# Side-chain swaps in a minibinder against a monooxygenase

The target is an antibiotic biosynthesis monooxygenase from Hyphomicrobiales.

Target sequence: MSKLVVLGTIEAVAGHSGQLIPLLKAHRARCLRDERGTLSFDIMTSNDDDAKIYIHEVYQDAAAFELHLNSPSIKQWREETAGLVAKVLVQKATPVE

Starting minibinder: SDVEAIIRLIEEAAKEAKGLPPEQRRAIRSLLRGARRLKRERGADAERLISLLQSRLESIGKAIEREEFQFFFQQIEILARRVKAAQ

The predicted pose of the binder on its target:
């Protein structure tokens, strides 16, 4: 199967983006340590909107992404950030080689 | 507060629901009405309303498959547990 790329946009509740960054970095560290199929996980802040955080993730395949969505780390992330995130956009993509 | 955060999340989900089937849009609006009532209630009435919210949220979560909606519903579920635990 081909790799799966996930492009995420996280919009923080006003004034809370700074709280999200350390939690997201810890989530990234757990994913890269514990999830064999999580191949890369990049975190970016928007230059245009200080409430927006962009993520670029690469998974071995769609099954690896499904495991990530059910992982202990994502459950911890959701618990830690409840009420701090206004919305999320998730876009799946296939790399062009 | 957690109830206010629940209301904001449902309002955002309602904005994103424009392309969903009418039944799913109605379910989100019903969830919003319940959350707004919960903000005004205390005691046994609040306990009943939060439990009803949790039940409706579970039903909506099974019906709507899109990942951005699952994110909203998971956040709301966590906050609802906290509101119930605080009763």
């Amino acid at each position: 199967m081909s790799k799966l790329v996930v492009l995420g946009t996280i919009e923080a509740v006003a004034g809370h983006s700074g709280q999200l960054i350390p939690l997201l970095k810890a989530h990234r560290a757990r994913c890269l340590r514990d999830e064999r199929g999580t191949l890369s996980f990049d975190i970016m802040t928007s230059n245009d909107d200080d409430a927006k955080i962009y993520i670029h993730e690469v998974y071995q395949d769609a099954a690896a992404f499904e495991l990530h969505l059910n992982s202990p780390s994502i459950k911890q992330w959701r618990e830690e950030t409840a009420g701090l995130v206004a919305k999320v956009l998730v876009q799946k993509a296939t790399p062009v080689e | 507060s957690d109830v206010e955060a629940i209301i904001r999340l449902i309002e955002e989900a309602a904005k994103e629901a424009k392309g969903l089937p009418p039944e799913q849009r109605r379910a989100i609006r019903s969830l919003l009405r319940g959350a707004r009532r919960l903000k005004r209630e205390r005691g046994a009435d609040a306990e009943r309303l939060i439990s009803l919210l949790q039940s409706r949220l579970e039903s909506i979560g099974k019906a709507i498959e899109r990942e951005e909606f699952q994110f909203f519903f998971q956040q709301i579920e966590i906050l609802a547990r906290r509101v119930k635990a605080a009763q």

All structures and outcomes here are computed predictions, and none has been measured.

## 1. Lysine 9 and tyrosine 72

The first candidate swaps the binder's leucine 9 to lysine and phenylalanine 72 to tyrosine. Leu9, in helix 1, grazes the target's Val85 and Ala86, while Phe72, in helix 4, rests against target Lys87.

It ranks far worse than the starting design, which remains the template, the best design so far. The complex cannot be placed with confidence. A charge replacing a hydrophobic side chain may be disruptive, but this pair alone cannot show which swap is responsible.

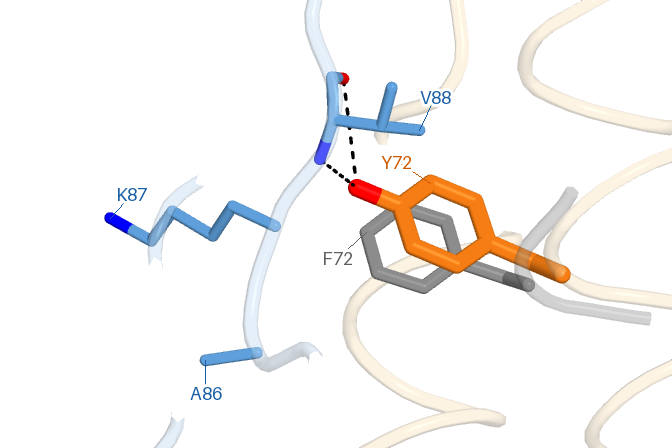
Phenylalanine 72 to tyrosine beside target Ala86, Lys87 and Val88, with the old side chain gray, the new one orange and the target's residues blue. Throughout, dashed lines are the polar contacts of just the one model drawn; the text goes by what most predictions agree on, which may be fewer bonds.

## 2. Valine 78

In binder helix 4, Ile78 packs against Arg78, Glu79 and Ala82 of a target helix. This candidate swaps isoleucine 78 to valine.

Predicted binding is greatly reduced, and the template stays. Valine still meets Glu79 and Ala82 but no longer packs on the target's Arg78, and binder Arg82 loses its salt bridge to Glu79. Removing a single carbon apparently loosens the fit enough to disturb a neighbor.

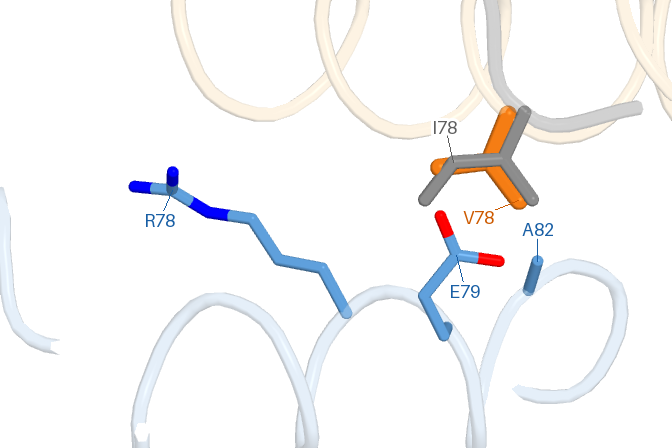
Isoleucine 78 to valine, with target Arg78, Glu79 and Ala82.

## 3. Glycine 74

The next swap is glutamine 74 to glycine, at a helix 4 position that hydrogen-bonds to target Arg78.

The modelled interface deteriorates sharply, so the swap is dropped. No reliable binding arrangement emerges. Glycine has no side chain to offer the arginine and tends to destabilize helices, and either effect could contribute.

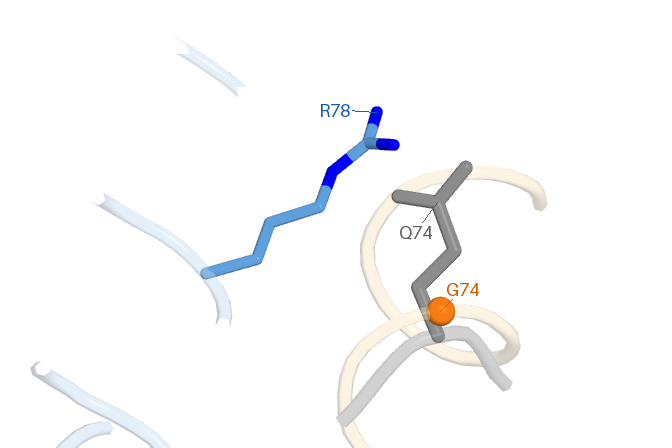
Glutamine 74 to glycine, with target Arg78.

## 4. Threonine 68

Binder Glu68, in helix 4, has no consistent contact with the starting design's target. Here the swap is glutamate 68 to threonine.

The candidate ranks about level with the template and is not adopted. Thr68 hydrogen-bonds to the backbone of Val90 in a target strand, and binder Glu67 gains packing against Phe65, Val90 and Lys92. Why these additions bring no clear benefit is not evident.

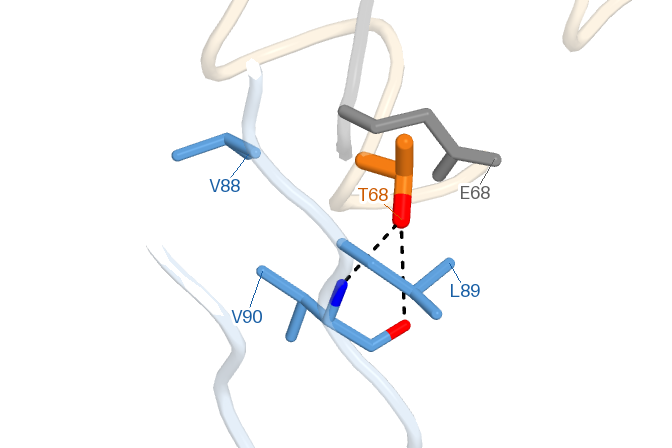
Glutamate 68 to threonine, with target Val88, Leu89 and Val90.

## 5. Aspartate 16 and threonine 71

This candidate combines glutamate 16 to aspartate with phenylalanine 71 to threonine. Glu16, in helix 1, only brushes target Lys87; Phe71, in helix 4, lies against target Val85 and Val88.

Predicted binding is essentially unchanged, as is the template. Asp16 still brushes the lysine, Thr71 hardly reaches the valines, and binder Glu12 loses its salt bridge to Lys87. Binder Gln75, however, gains packing on Val85 and hydrogen bonds to the backbone of target Leu84 and Val85, which may offset the losses.

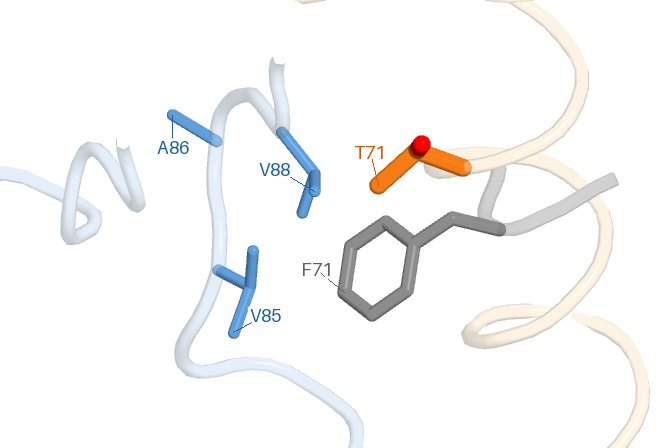
Phenylalanine 71 to threonine, with target Val85, Ala86 and Val88.

## 6. Asparagine 75

In the template, Gln75 of helix 4 packs against target Ala82. The swap is glutamine 75 to asparagine, which shortens the side chain but keeps its amide.

Computed binding holds steady, and glutamine is retained. Asn75 makes only glancing contact with target Thr81, Ala82 and Gly83, suggesting that the longer side chain's packing contributes little in this template.

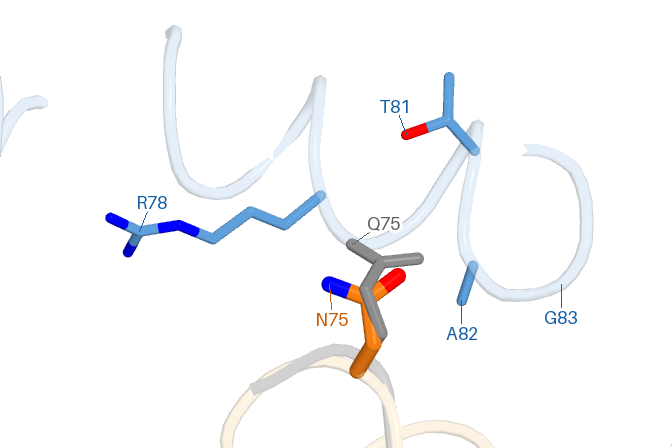
Glutamine 75 to asparagine, with target Arg78, Thr81, Ala82 and Gly83.

## 7. Glycine 67 and lysine 82

The swaps here are glutamate 67 to glycine and arginine 82 to lysine, both in helix 4. Glu67 forms a salt bridge with target Lys92. Arg82 forms one with target Glu79 and also hydrogen-bonds to its backbone.

Together they are expected to hurt, and neither is kept. Gly67 has no lasting contact, while the binder's Lys82 keeps only the backbone bond. Losing charge pairs at both ends of the helix is a plausible cause, though their shares cannot be separated.

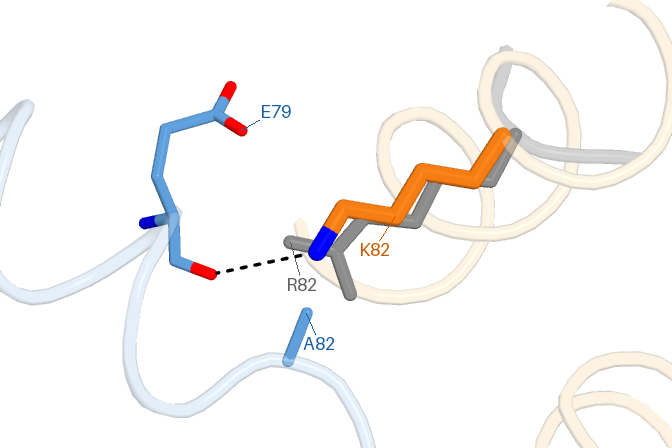
Arginine 82 to lysine, with target Glu79 and Ala82.

## 8. Glutamate 78

This candidate swaps isoleucine 78 to glutamate, where the binder presses against target Arg78, Glu79 and Ala82.

It ranks far below the template and is set aside. Its placement on the target is uncertain. Although a carboxylate could in principle pair with the arginine, it probably suits neither the nonpolar alanine nor the like charge of Glu79.

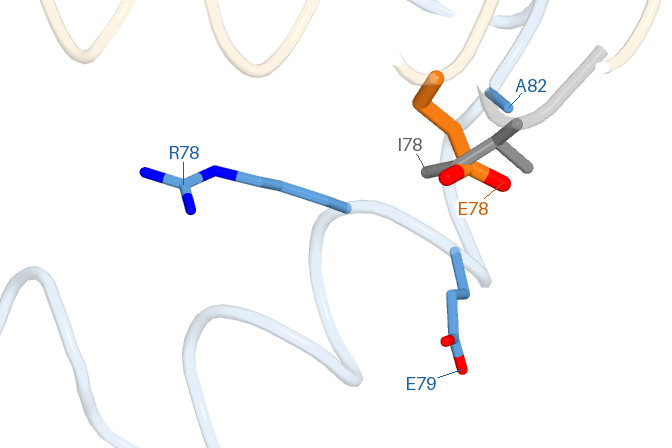
Isoleucine 78 to glutamate, with target Arg78, Glu79 and Ala82.

## 9. Tryptophan 78

Swapping isoleucine 78 to tryptophan puts a large aromatic ring at the same contact with target Arg78, Glu79 and Ala82.

Computed binding goes down steeply, so isoleucine stays. Again there is no dependable model of the complex. The ring may be too bulky, and with the valine and glutamate results, this suggests a site selective for both shape and nonpolar character.

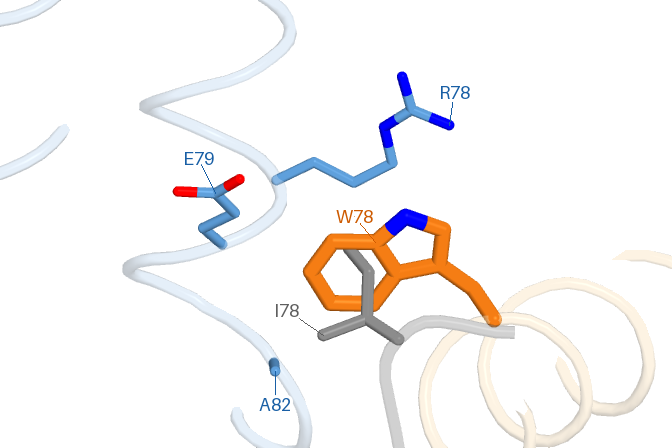
Isoleucine 78 to tryptophan, with target Arg78, Glu79 and Ala82.

## 10. Tryptophan 71

Binder Phe71 covers target Val85 and Val88. The candidate enlarges it, swapping phenylalanine 71 to tryptophan.

The ranking hardly moves, and the template stands. Trp71 spreads across target Val85, Ala86, Lys87 and Val88. This position seems to have room for a larger ring without rewarding the extra coverage.

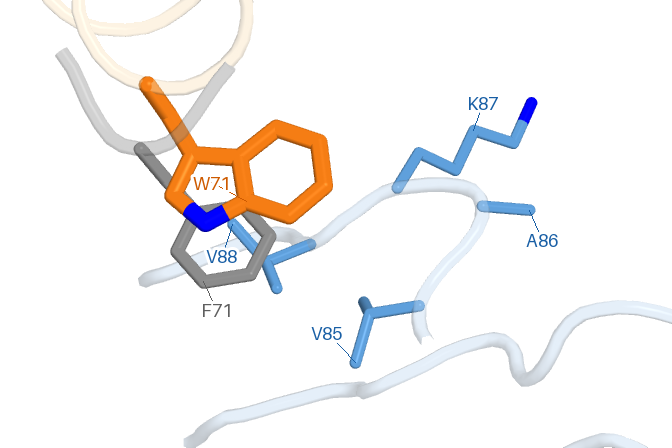
Phenylalanine 71 to tryptophan, with target Val85, Ala86, Lys87 and Val88.

## 11. Tyrosine 72

Phenylalanine 72 to tyrosine is now the only swap, adding a hydroxyl to the ring that rests on target Lys87.

Predicted binding is greatly improved, and this candidate becomes the template. Tyr72 packs on Lys87 and Val88 and hydrogen-bonds to the Val88 backbone. Binder Glu67 gains packing on target Val90, and Glu68 on Val88 and Leu89. The hydroxyl probably engages an available backbone group of the strand, helping seat helix 4 along it. By comparison, the result for candidate 1 points to Lys9, at least alongside this tyrosine.

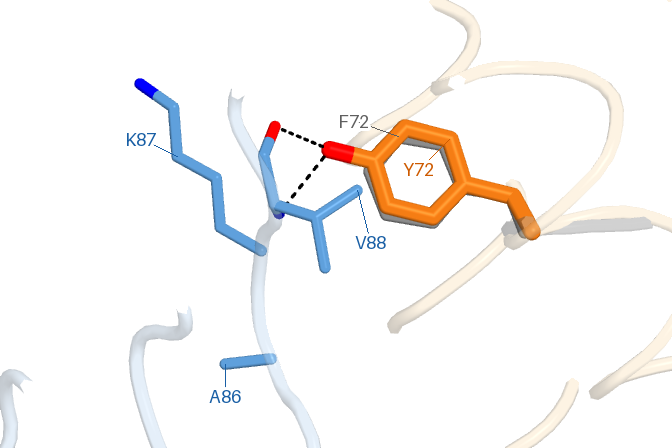
Phenylalanine 72 to tyrosine, with target Ala86, Lys87 and Val88.

## 12. Threonine 68 and valine 71

The Tyr72 template receives glutamate 68 to threonine and phenylalanine 71 to valine. Glu68 now packs along target Val88, Leu89 and Val90 and hydrogen-bonds to the Val90 backbone. Phe71 still covers Val85 and Val88.

The modelled interface is neither better nor worse, so neither swap is carried forward. Both new residues pack only on Val88, and Thr68 preserves the backbone bond. Binder Glu12 loses its salt bridge and Gln75 its bonds to target Arg78 and Thr81. Gains may compensate: Glu67 reaches target Phe65, Gln75 packs on Val85, and Arg82 bonds to the Ala82 backbone.

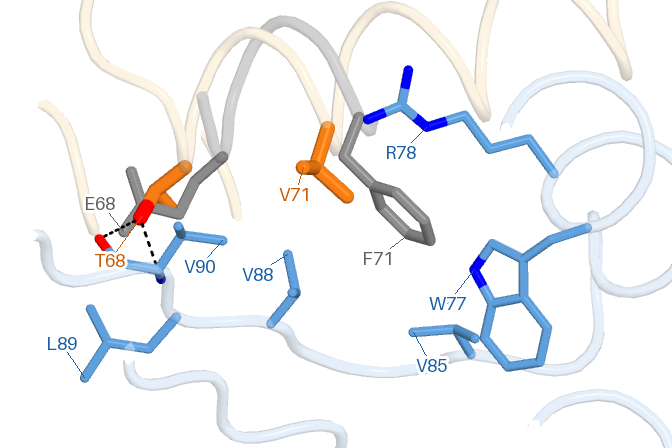
Glutamate 68 to threonine and phenylalanine 71 to valine, with target Arg78, Val85, Val88, Leu89 and Val90.

## 13. Asparagine 75 with tyrosine 72

Glutamine 75 to asparagine is repeated on the current template. Here Gln75 packs on target Ala82 and hydrogen-bonds to Thr81 and to the backbone of Arg78, Ala82 and Gly83.

This time the candidate ranks far worse and is discarded. Asn75 merely skims Thr81, Ala82 and Gly83. Although binder Phe71 gains contact with Lys87, packing is lost between binder Glu12 and Lys87, Glu67 and Val90, and Glu68 and Val88. With these neighbors, the shorter amide seems unable to settle against the target helix, so a previously neutral swap becomes costly.

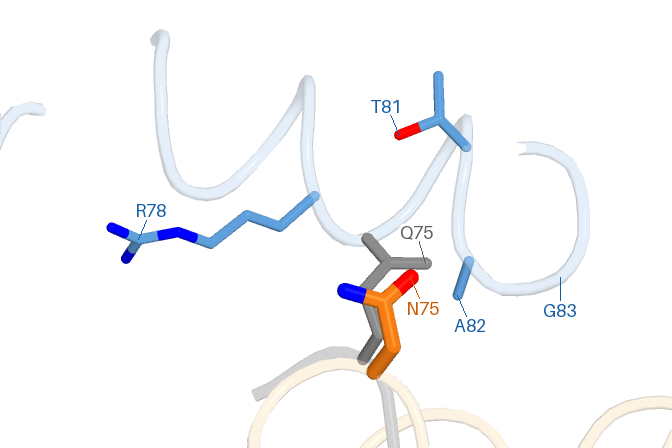
Glutamine 75 to asparagine, with target Arg78, Thr81, Ala82 and Gly83.

## 14. Tyrosine 71 and phenylalanine 72

Swapping phenylalanine 71 to tyrosine and tyrosine 72 to phenylalanine moves the hydroxyl one position along. In the template, Phe71 covers target Val85 and Val88, while Tyr72 packs on Lys87 and Val88 and bonds to the latter's backbone.

Predicted binding is much reduced, leaving the template in place. Tyr71 packs as before, but Phe72 only grazes target Ala86, and binder Glu67 and Glu68 lose packing along the strand. A salt bridge from binder Glu16 to Lys87 and new Gln75 contacts with Val85 do not make up the difference. Given candidate 11, the missing hydroxyl at 72 is the likely cause.

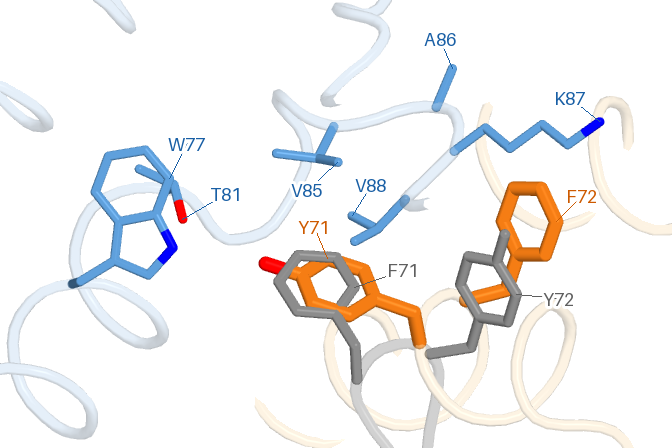
Phenylalanine 71 to tyrosine and tyrosine 72 to phenylalanine, with target Val85, Ala86, Lys87 and Val88.

## 15. Valine 71 and asparagine 75

This candidate pairs phenylalanine 71 to valine with glutamine 75 to asparagine. Phe71 lies on target Val85 and Val88, and Gln75 packs on Ala82 amid its hydrogen bonds to the target helix.

Computed binding goes up, and both swaps enter the template. Val71 packs on target Arg78 and Val88. Asn75 packs on Ala82 without glutamine's hydrogen bonds, and binder Gln74 loses its packing on Arg78.

Since Asn75 alone ranks far worse, its effect depends on position 71. The two residues lie one helical turn apart, and shrinking both may let the helix sit more snugly, though the contacts do not establish this.

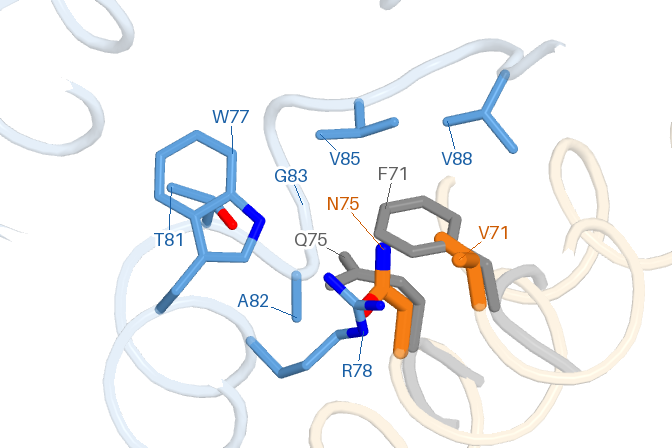
Phenylalanine 71 to valine and glutamine 75 to asparagine, with target Arg78, Ala82, Val85 and Val88.

## 16. Serine 68

Binder Glu68 runs along target Val88, Leu89 and Val90 and bonds to the Val90 backbone. The swap is glutamate 68 to serine.

The modelled interface deteriorates, and glutamate is retained. Ser68 keeps the hydrogen bond but none of the packing, although binder Glu67 gains packing on Lys92. Some side-chain bulk against the strand appears useful, consistent with threonine, which still touches Val88 in candidate 12.

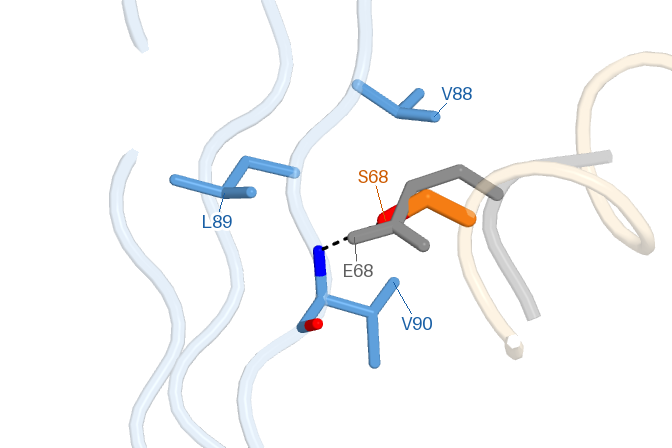
Glutamate 68 to serine, with target Val88, Leu89 and Val90.

## 17. Aspartate 66

Arg66 sits in the binder loop before helix 4 and has no persistent target contact. This candidate swaps arginine 66 to aspartate.

It ranks worse, so the template is unchanged. Asp66 likewise stays clear of the target, and binder Glu67 gains packing on Lys92. The contacts do not explain the decline; reversing a charge beside the binder's own glutamates might affect the loop.

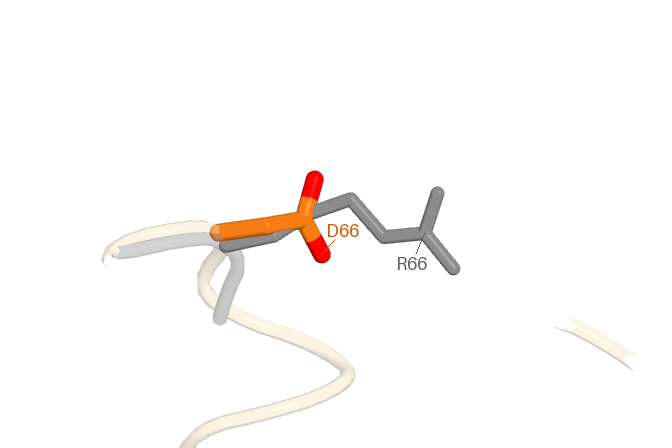
Arginine 66 to aspartate, with no target residue near enough to draw.

## 18. Glutamine 12

In helix 1, Glu12 packs against target Lys87 and forms a salt bridge with it. Swapping glutamate 12 to glutamine removes the charge while preserving size.

Predicted binding is about the same, and the swap is not adopted. Gln12 keeps the packing without the salt bridge, and binder Glu67 comes near the like charge of target Glu66. The charge pair with Lys87 appears dispensable, in keeping with candidates 5 and 12.

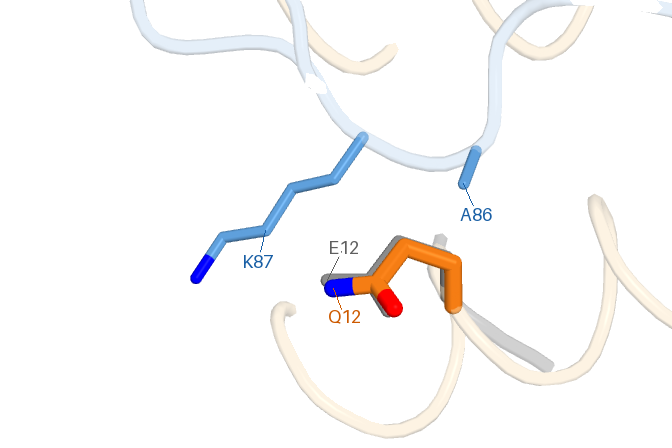
Glutamate 12 to glutamine, with target Ala86 and Lys87.

## The resulting design

The best design is candidate 15, which differs from the start by Val71, Tyr72 and Asn75. It ranks far better than the starting design, and its interface is predicted with confidence.

Final sequence: SDVEAIIRLIEEAAKEAKGLPPEQRRAIRSLLRGARRLKRERGADAERLISLLQSRLESIGKAIEREEFQVYFQNIEILARRVKAAQ

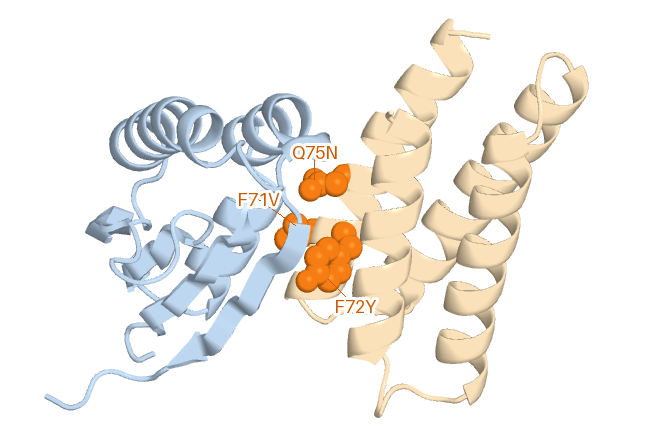
The whole final complex, with the target pale blue, the binder pale orange and the side chains that differ from the start as orange spheres.

## What the predictions favor

The predictions favor a binder whose helix 4 spans the target's helix around Arg78 to Gly83 and its strand from Ala86 to Lys92. Against the strand, they favor tyrosine at binder position 72, supplying both ring packing and a hydrogen bond to the Val88 backbone. Position 68 benefits from enough side chain to pack as well as bond to the backbone, as glutamate does. Against the target helix, isoleucine is preferred at 78, and glutamine at 74 bonds to target Arg78.

Position 71 tolerates a range of sizes but is best chosen together with 75: once Tyr72 is present, asparagine is favored with Val71 and disfavored with Phe71. Binder Glu67 and Arg82 are worth keeping for their charge pairs with target Lys92 and Glu79, although they are only tested together, while the charge on Glu12 seems optional. Leu79 and Arg81 also contact the target helix but remain untested.

The changes to avoid are a smaller, bulkier or charged residue at binder position 78, glycine at 74, loss of the hydroxyl at 72, serine at 68, aspartate at 66 and probably lysine at 9.